User: What surface does this nanobody cover on its target, a bacterial exonuclease domain-containing protein?

Target: MRYTTDIVIIDLEASCPPEDEGDNSIERSSIIEIGAVRLDRRSLAEVGSFSELVRPEDYPIVPFITGITGITPDMVRDKDTFDQVGGRFLEWYGPRNKAIIAAFGAYYDIPLLRKECARYGLDFRGSIAGGAFDIRAVATVWLAANDHRTSGLTLGSILDKMGIGDRFTAHRAVEDARAAAAVLQMHHLGHALD

Starting nanobody: EVQLVESGGGLVQPGGSLTLSCAASGFTFSDANLAWYRQAPGKKRELVAGVFLKAGPLYMDSVKGRFTISRDNAKNSVYLQMNSLRAEDTAVYYCAANQYKIIRKFYWGQGTLVTVSS

Computed backbone of the complex, before any changes:
């Protein structure tokens, strides 16, 4: 099986206002970490990665966000803001039509990336096409085919059901992106055997 | 449907202790970040303690050394042990759950009243 382009799987970490100040929507989120892996279009082998922390400008990292992400205010104090880190990410990603973007929960990460790019005047559409695919959908197909529950699952629990959960112990965004890539890689291994 | 049901609140004298419990259902408990919040009359709701998938317990400064959060995945329950209680700990205490990567999906219980008074 072969894809038309390479596949870039992303994972984002974000800060947001305290939960008692309304919904934590994409519009009220600041990216604090970008992680990504690139998979070769033919082999699905990892052929590149991106990992950077981002200093947020709108929403400081509150204690609950540190609890969720493992990212402290001190870790980002001396880091570049999104205008620079986002620019480096788009340069690493490359021009439109060389890759397709994916994420586990793509309905959150991809609109967030687009919104942050727009806020800082970065050329999102010069790199990332309007289409994307969600690794959660890939996982749903695999789970159903293997008689597993298909809802209410995290990436970690899905990897456990695939028998590879103990390979991924770190929770930096690039490791979560690599874990999401493994769902796709395992799905294609299983499909190739059928 | 998601349900979070708190219990264990009540009236206690200063210096006393209480254990709050929260029974959860309707989601995969072991995959959730869990927290206790409180709201005193006329105040905003505030985080008291949290227990997370990726990190150890977190406590706000006002309760460090006095309160202990714990979770029991086998019983789908989260607990808050409250020791050395003070009048300023009087509040409605809320159990909360957040599934990883679903930031706007924050589930709340109905609350349990803790009153610390002579």
């Amino acid at each position: 099986m072969r894809y038309t382009t390479d596949i870039v799987i992303i994972d984002l970490e974000a800060s947001c206002p305290p939960e008692d100040e309304g919904d934590n929507s994409i519009e009220r989120s600041s990216i604090i970490e970008i992680g990504a892996v690139r998979l070769d279009r033919r082999s699905l082998a990892e052929v590149g990665s991106f990992s950077e922390l981002v200093r947020p400008e709108d929403y400081p990292i509150v204690p609950f966000i540190t609890g969720i992400t493992g990212i402290t205010p001190d870790m980002v104090r001396d880091k570049d803001t999104f205008d620079q880190v986002g620019g480096r990410f788009l340069e690493w990603y490359g021009p439109r039509n060389k890759a397709i973007i994916a994420a586990f929960g793509a309905y959150y990460d991809i609109p967030l990336l687009r919104k942050e790019c727009a806020r800082y005047g970065l050329d999102f559409r010069g790199s990332i096409a309007g289409g994307a695919f969600d690794i959660r959908a890939v996982a749903t197909v695999w789970l159903a085919a293997n008689d597993h529950r298909t809802s209410g699952l995290t990436l970690g629990s899905i990897l456990d059901k695939m028998g590879i959960g103990d390979r991924f112990t770190a929770h930096r965004a690039v490791e979560d992106a690599r874990a999401a890539a493994a769902v796709l890689q395992m799905h294609h291994l299983g499909h190739a055997l059928d | 449907e998601v349900q979070l049901v708190e219990s264990g609140g009540g009236l206690v004298q200063p210096g006393g202790s209480l254990t709050l419990s929260c029974a959860a259902s309707g989601f995969t408990f072991s995959d959730a970040n869990l927290a206790w919040y409180r709201q005193a009359p006329g105040k905003k709701r505030e985080l008291v303690a949290g227990v997370f998938l990726k990190a150890g317990p977190l406590y706000m400064d006002s309760v460090k050394g006095r309160f202990t959060i714990s979770r029991d995945n086998a019983k789908n329950s989260v607990y808050l042990q409250m020791n050395s209680l003070r009048a300023e700990d009087t509040a409605v205490y809320y159990c909360a759950a957040n599934q990883y990567k679903i930031i706007r999906k924050f589930y709340w219980g109905q609350g349990t009243l803790v009153t610390v008074s002579s």

Reply: It covers a largely nonpolar helical patch of the target, around Phe64, Gly67 and Ile68, and an acidic cluster of Asp11, Glu13, Asp109 and Asp176, along with nearby loops. Residues are numbered sequentially along each chain, not by an antibody scheme. All structures and outcomes here are computed predictions, untested by experiment. Each mutant is compared with the parent sequence, meaning the best design up to that point.

User: What does Y100P do in CDR3?

Reply: Predicted affinity stays about level, and the parent sequence stands. The nanobody's Tyr100 hydrogen-bonds to target Glu13 and Asp176, whereas proline makes no lasting contact. Those bonds apparently add little here.

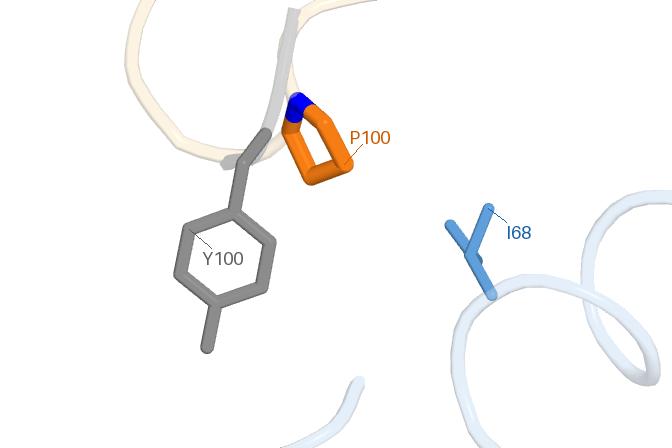
Y100P near target Ile68, with the old binder overlaid on the new pose, the old side chain gray, the new one orange and target residues blue. Each close-up shows one of several predicted models, with close polar atoms joined by dashes; the text goes by what most predictions agree on, which may be fewer bonds.

User: And its neighbour, with K101L?

Reply: Computed binding goes down, so lysine stays. The binder's Lys101 forms salt bridges with target Asp11 and Asp109 and hydrogen-bonds to the Leu12 backbone. Leucine instead rests against target Leu155 and Asp176, probably leaving the acidic cluster short of a positive partner.

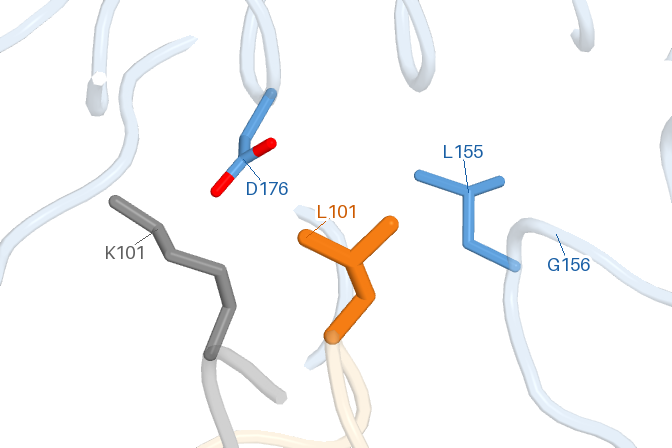
K101L beside target Leu155, Gly156 and Asp176, with the old binder overlaid on the new pose.

User: How does F52S fare in CDR2?

Reply: This mutant underperforms badly in silico and is dropped. The binder's Phe52 lies across target Phe64, Gly67 and Ile68, but with serine the nanobody cannot be placed reliably. A small polar group presumably cannot cover that patch as a ring does.

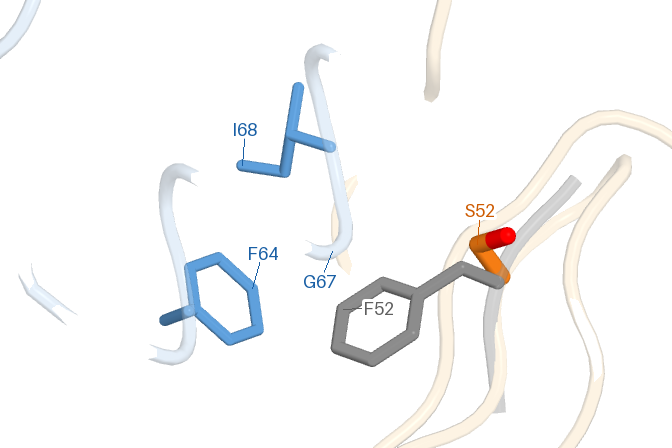
F52S overlaid on the parent's pose, with target Phe64, Gly67 and Ile68.

User: What about T28V in CDR1?

Reply: Computed binding is essentially unchanged, so threonine remains. The binder's Thr28 only grazes target Arg149 and Gly152. Valine settles against Gly152, and binder Ala35 gains contact with target Phe64, without evident benefit.

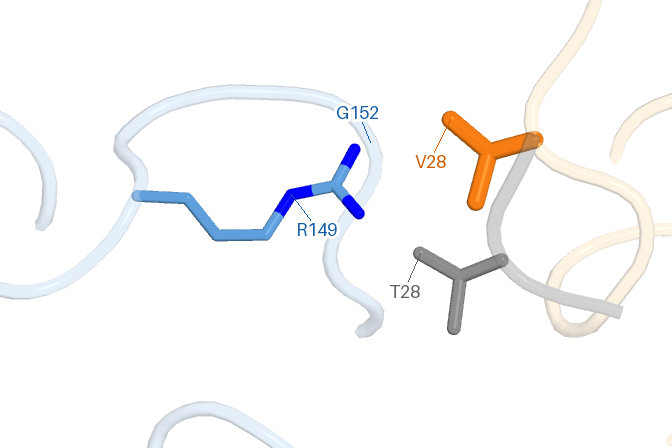
T28V with target Arg149 and Gly152.

User: What happens with N33Y, in the same loop?

Reply: Predicted affinity falls, and asparagine is retained. The binder's Asn33 just brushes target Ile68, while tyrosine contacts both Ile68 and Phe64. Other contacts appear too, but binder Leu47 loses target Phe64. The bulky ring may disturb its neighbours' fit.

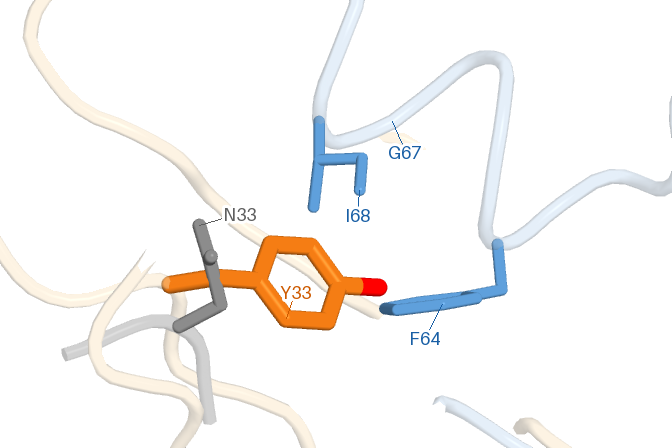
N33Y with target Phe64, Gly67 and Ile68.

User: And D31S?

Reply: The mutant roughly ties the parent sequence in silico and is not adopted. The binder's Asp31 sits against target Thr154, which serine scarcely reaches. Binder Lys101 adds a salt bridge to target Glu13, with no clear net gain.

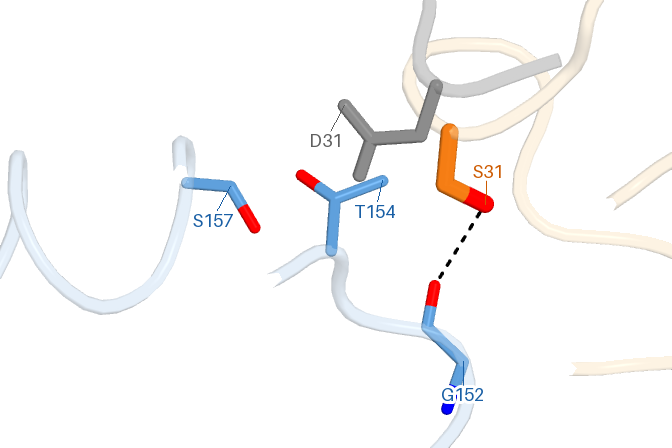
D31S with target Gly152, Thr154 and Ser157.

User: How does F52R compare?

Reply: Computed binding drops steeply, so phenylalanine stays. Its contacts with target Phe64, Gly67 and Ile68 give way to a complex with no dependable arrangement. Arginine is large and serine small, which suggests that size alone is not enough and the aromatic ring matters.

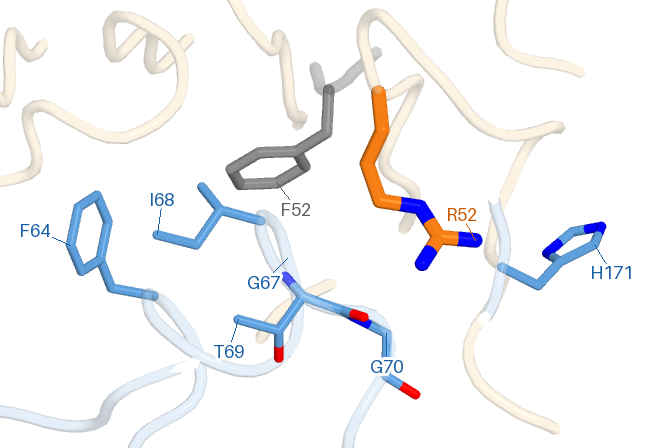
F52R with target residues including Phe64, Gly67 and Ile68.

User: What does R104N do in CDR3?

Reply: Predicted affinity rises, and this mutant becomes the parent sequence. The binder's Arg104 hardly reaches target Asn24. Asparagine nestles against target Asn24 and Tyr108 and forms a backbone-to-backbone hydrogen bond with Asn24. The pose shifts, bringing binder Ala35 onto target Phe64, and binder Tyr100 to target Ile68 and the Ala14 backbone. The shorter side chain may let the loop sit closer.

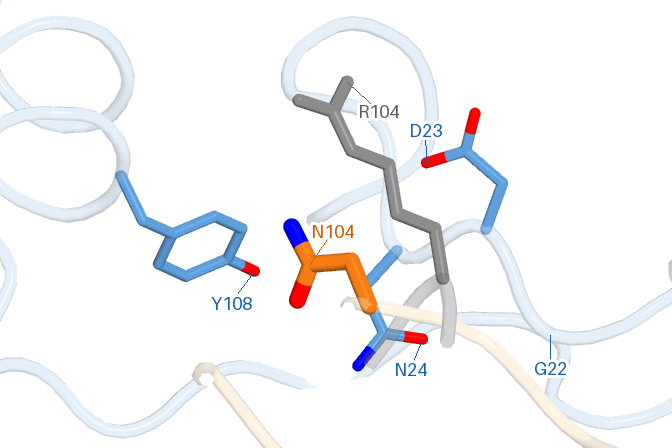
R104N with target Gly22, Asp23, Asn24 and Tyr108.

User: What about Y100F together with K101P?

Reply: The pair underperforms in silico and is set aside. In the parent, binder Tyr100 hydrogen-bonds to target Glu13 and Ala14, while binder Lys101 pairs with target Asp11 and Asp109. The pose moves, and both replacements merely skim the target. Given K101L, the lost charge is a likely cause, though this mutant cannot separate the substitutions.

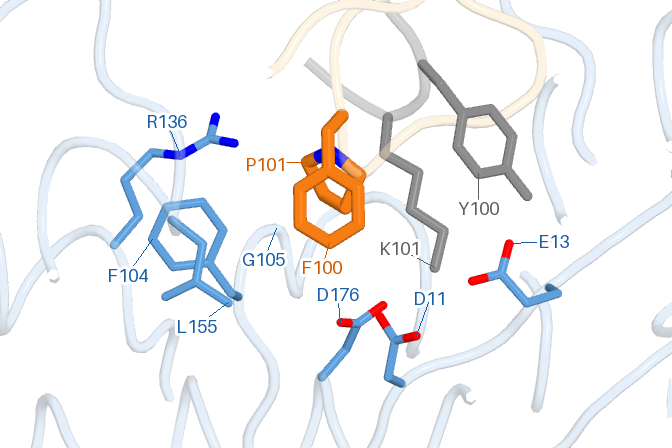
Y100F and K101P with target residues including Asp11, Glu13 and Arg136.

User: And K54H with F106V?

Reply: Predicted affinity falls sharply, and neither is kept. In CDR2, Lys54 forms salt bridges with target Glu13 and Asp176 and contacts His171. In CDR3, Phe106 leans on target Pro18 and Phe64. The mutant has no trustworthy placement. Histidine is mostly uncharged and valine is smaller than phenylalanine, so either or both could be responsible.

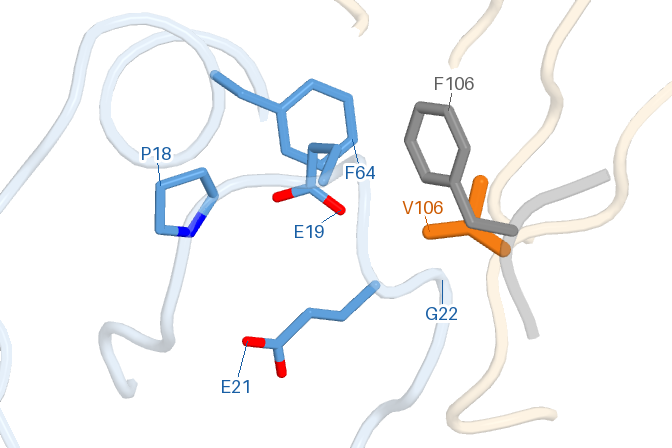
F106V with target residues including Pro18, Glu19 and Phe64.

User: What comes of combining F52T and F106N?

Reply: Computed binding goes far down, leaving the parent sequence in place. Both original rings touch target Phe64, and with small polar replacements the complex cannot be modelled with confidence. Lost nonpolar coverage is a plausible reason, but each substitution's share is unknown.

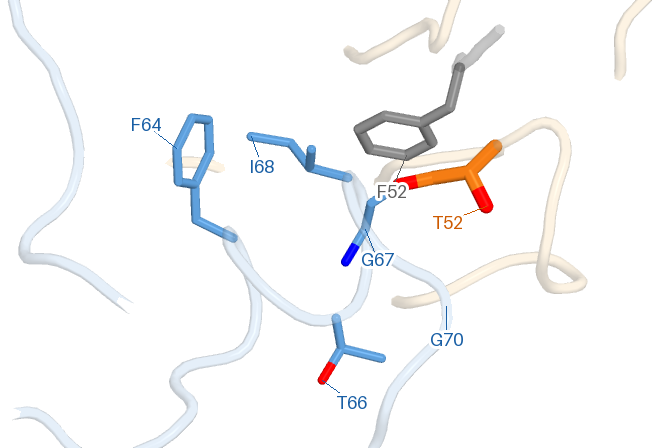
F52T with target residues including Phe64, Gly67 and Ile68.

User: How does A35S do in CDR1?

Reply: It underperforms in silico, so alanine stays. The binder's Ala35 touches target Phe64, whereas serine holds no consistent contact. The pose shifts, and although binder Tyr37 gains a hydrogen bond to target Glu19, binder Tyr100 loses its bonds to target Glu13 and Ala14. A hydroxyl may be poorly suited beside the target's nonpolar ring.

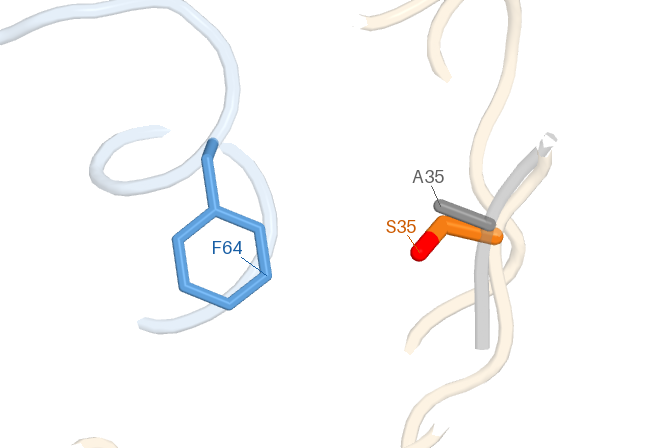
A35S with target Phe64.

User: What about N33D?

Reply: Predicted affinity goes down, and the substitution is discarded. The binder's Asn33 lightly touches target Phe64 and Ile68. Aspartate presses on Ile68, and hydrogen bonds appear elsewhere, but binder Ala35 and Asn98 lose target Phe64. As with tyrosine, closer contact here may come at the neighbours' expense, and a charge beside a nonpolar patch could add a cost.

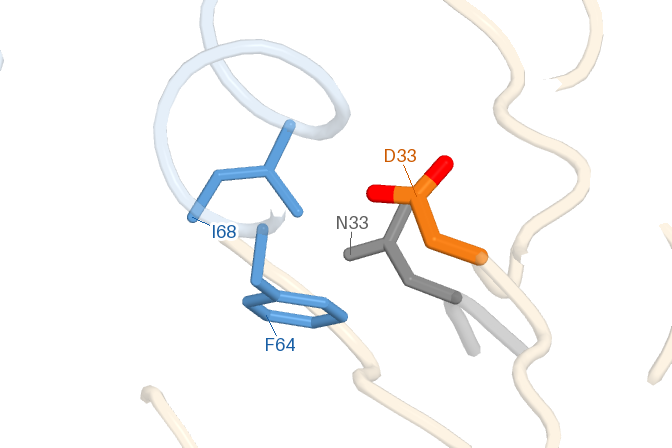
N33D with target Phe64 and Ile68.

User: And A55T in CDR2?

Reply: This mutant outperforms in silico and becomes the parent sequence, retaining R104N. The binder's Ala55 scarcely meets target Gly67, while threonine rests against it and hydrogen-bonds to its backbone. Glycine leaves its backbone accessible, which probably suits a short hydroxyl-bearing partner. Elsewhere, binder Ile103 gains contact with target Ala14 and Ile68, as binder Tyr100 lets go of both and loses its bond to Glu13.

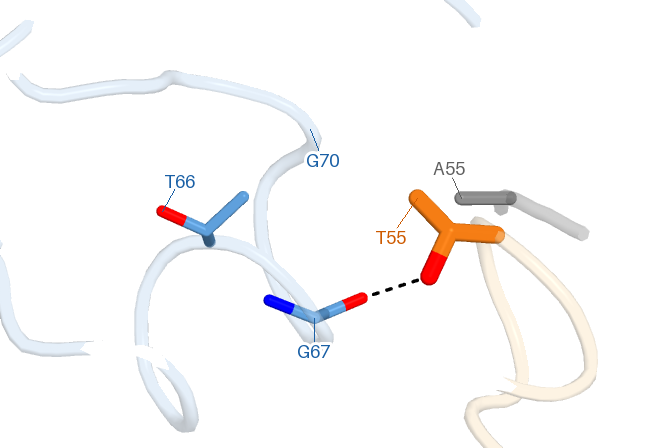
A55T with target Thr66, Gly67 and Gly70.

User: What happens with D31T plus N98F?

Reply: Computed binding goes up, and both substitutions join the parent sequence. In CDR1, Asp31 only skirts target Gly152 to Thr154, whereas threonine sits against Gly152. In CDR3, Asn98 contacts target Phe64, and phenylalanine reaches Ile68 as well. Binder Tyr100 regains its bond to target Glu13, though binder Ile103 loses its recent contacts. Fuller coverage of the nonpolar patch may help, but neither substitution is tested alone.

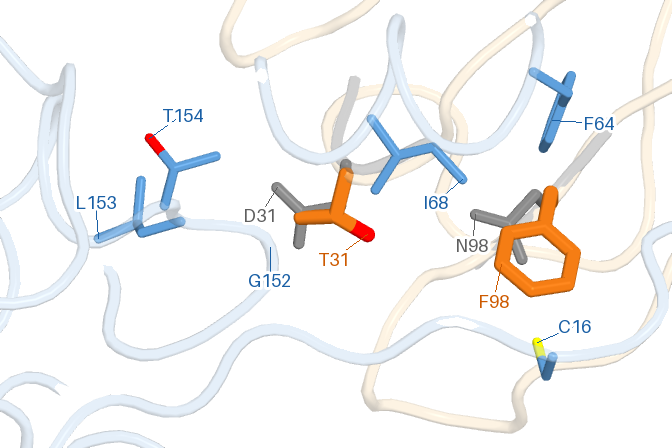
D31T and N98F with target residues including Phe64, Ile68 and Gly152.

User: How does F52Y fare?

Reply: Predicted affinity holds about steady, and the parent keeps phenylalanine. Tyrosine preserves the contacts with target Gly67 and Ile68 but not Phe64, which binder Ala35, Tyr37 and Leu47 also lose. The contacts do not explain why this costs so little. Set beside serine and arginine, however, it supports a need for an aromatic ring.

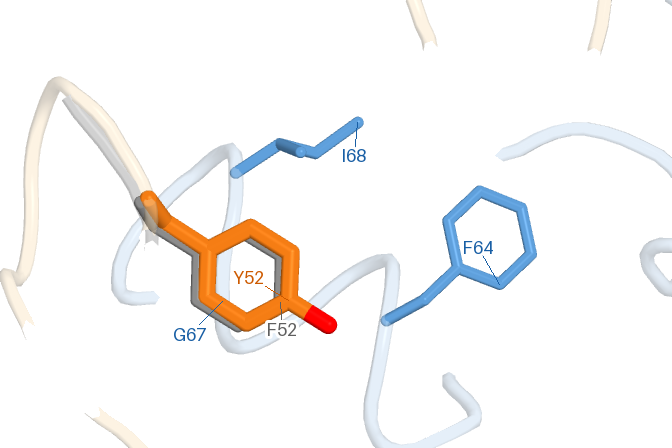
F52Y with target Phe64, Gly67 and Ile68.

User: And K101N with F106M?

Reply: The mutant underperforms by a wide margin in silico and is not carried forward. Asparagine loses binder Lys101's salt bridges to target Asp11 and Asp109, and its contacts with Leu12 and Tyr108. Methionine keeps binder Phe106's contact with target Phe64 but not Glu19, while binder Ala35, Tyr37 and Leu47 come off Phe64. The missing charge probably contributes, and methionine may too.

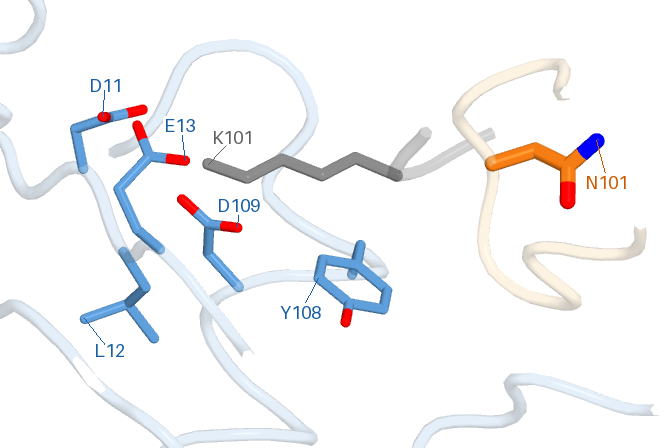
K101N with target Asp11, Leu12, Glu13, Tyr108 and Asp109.

User: Which design ranks highest overall?

Reply: The one carrying D31T, A55T, N98F and R104N. It far outperforms the starting nanobody in silico, and its interface is predicted with confidence.

Its sequence: EVQLVESGGGLVQPGGSLTLSCAASGFTFSTANLAWYRQAPGKKRELVAGVFLKTGPLYMDSVKGRFTISRDNAKNSVYLQMNSLRAEDTAVYYCAAFQYKIINKFYWGQGTLVTVSS

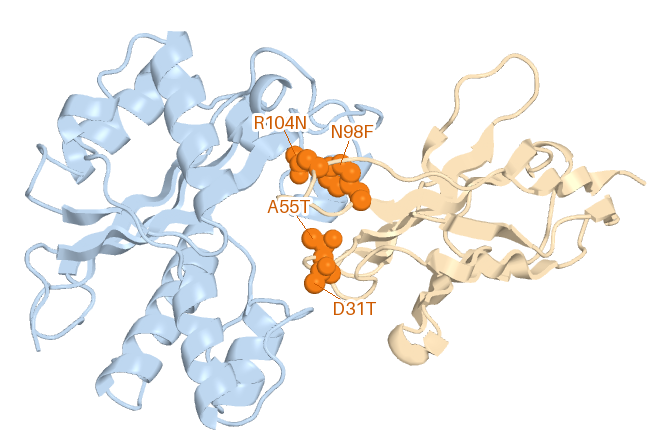
The final complex, with the target pale blue, the binder pale orange and side chains that differ from the start as orange spheres.

User: So what does this target want from a binder?

Reply: The predictions favor nonpolar coverage of target Phe64 and Ile68. On the binder, that means an aromatic ring at position 52, either phenylalanine or tyrosine, and a small nonpolar alanine at 35. Binder Phe98 and Phe106 extend that coverage, although their evidence comes only from paired substitutions.

They also favor positive charge facing the target's acidic cluster: binder Lys101 for Asp11 and Asp109, and probably binder Lys54, never varied alone, for Glu13 and Asp176. Compact polar side chains suit two further binder positions, with Thr55 meeting the target's Gly67 backbone and Asn104 meeting target Tyr108. Binder positions 28, 31 and 100 tolerate the single substitutions tried in the starting design.

The predictions argue against replacing the binder's ring at 52 with a small polar or charged residue, removing the charge at 101, putting serine at 35, or swapping Asn33 for tyrosine or aspartate, even though both touch the target more closely.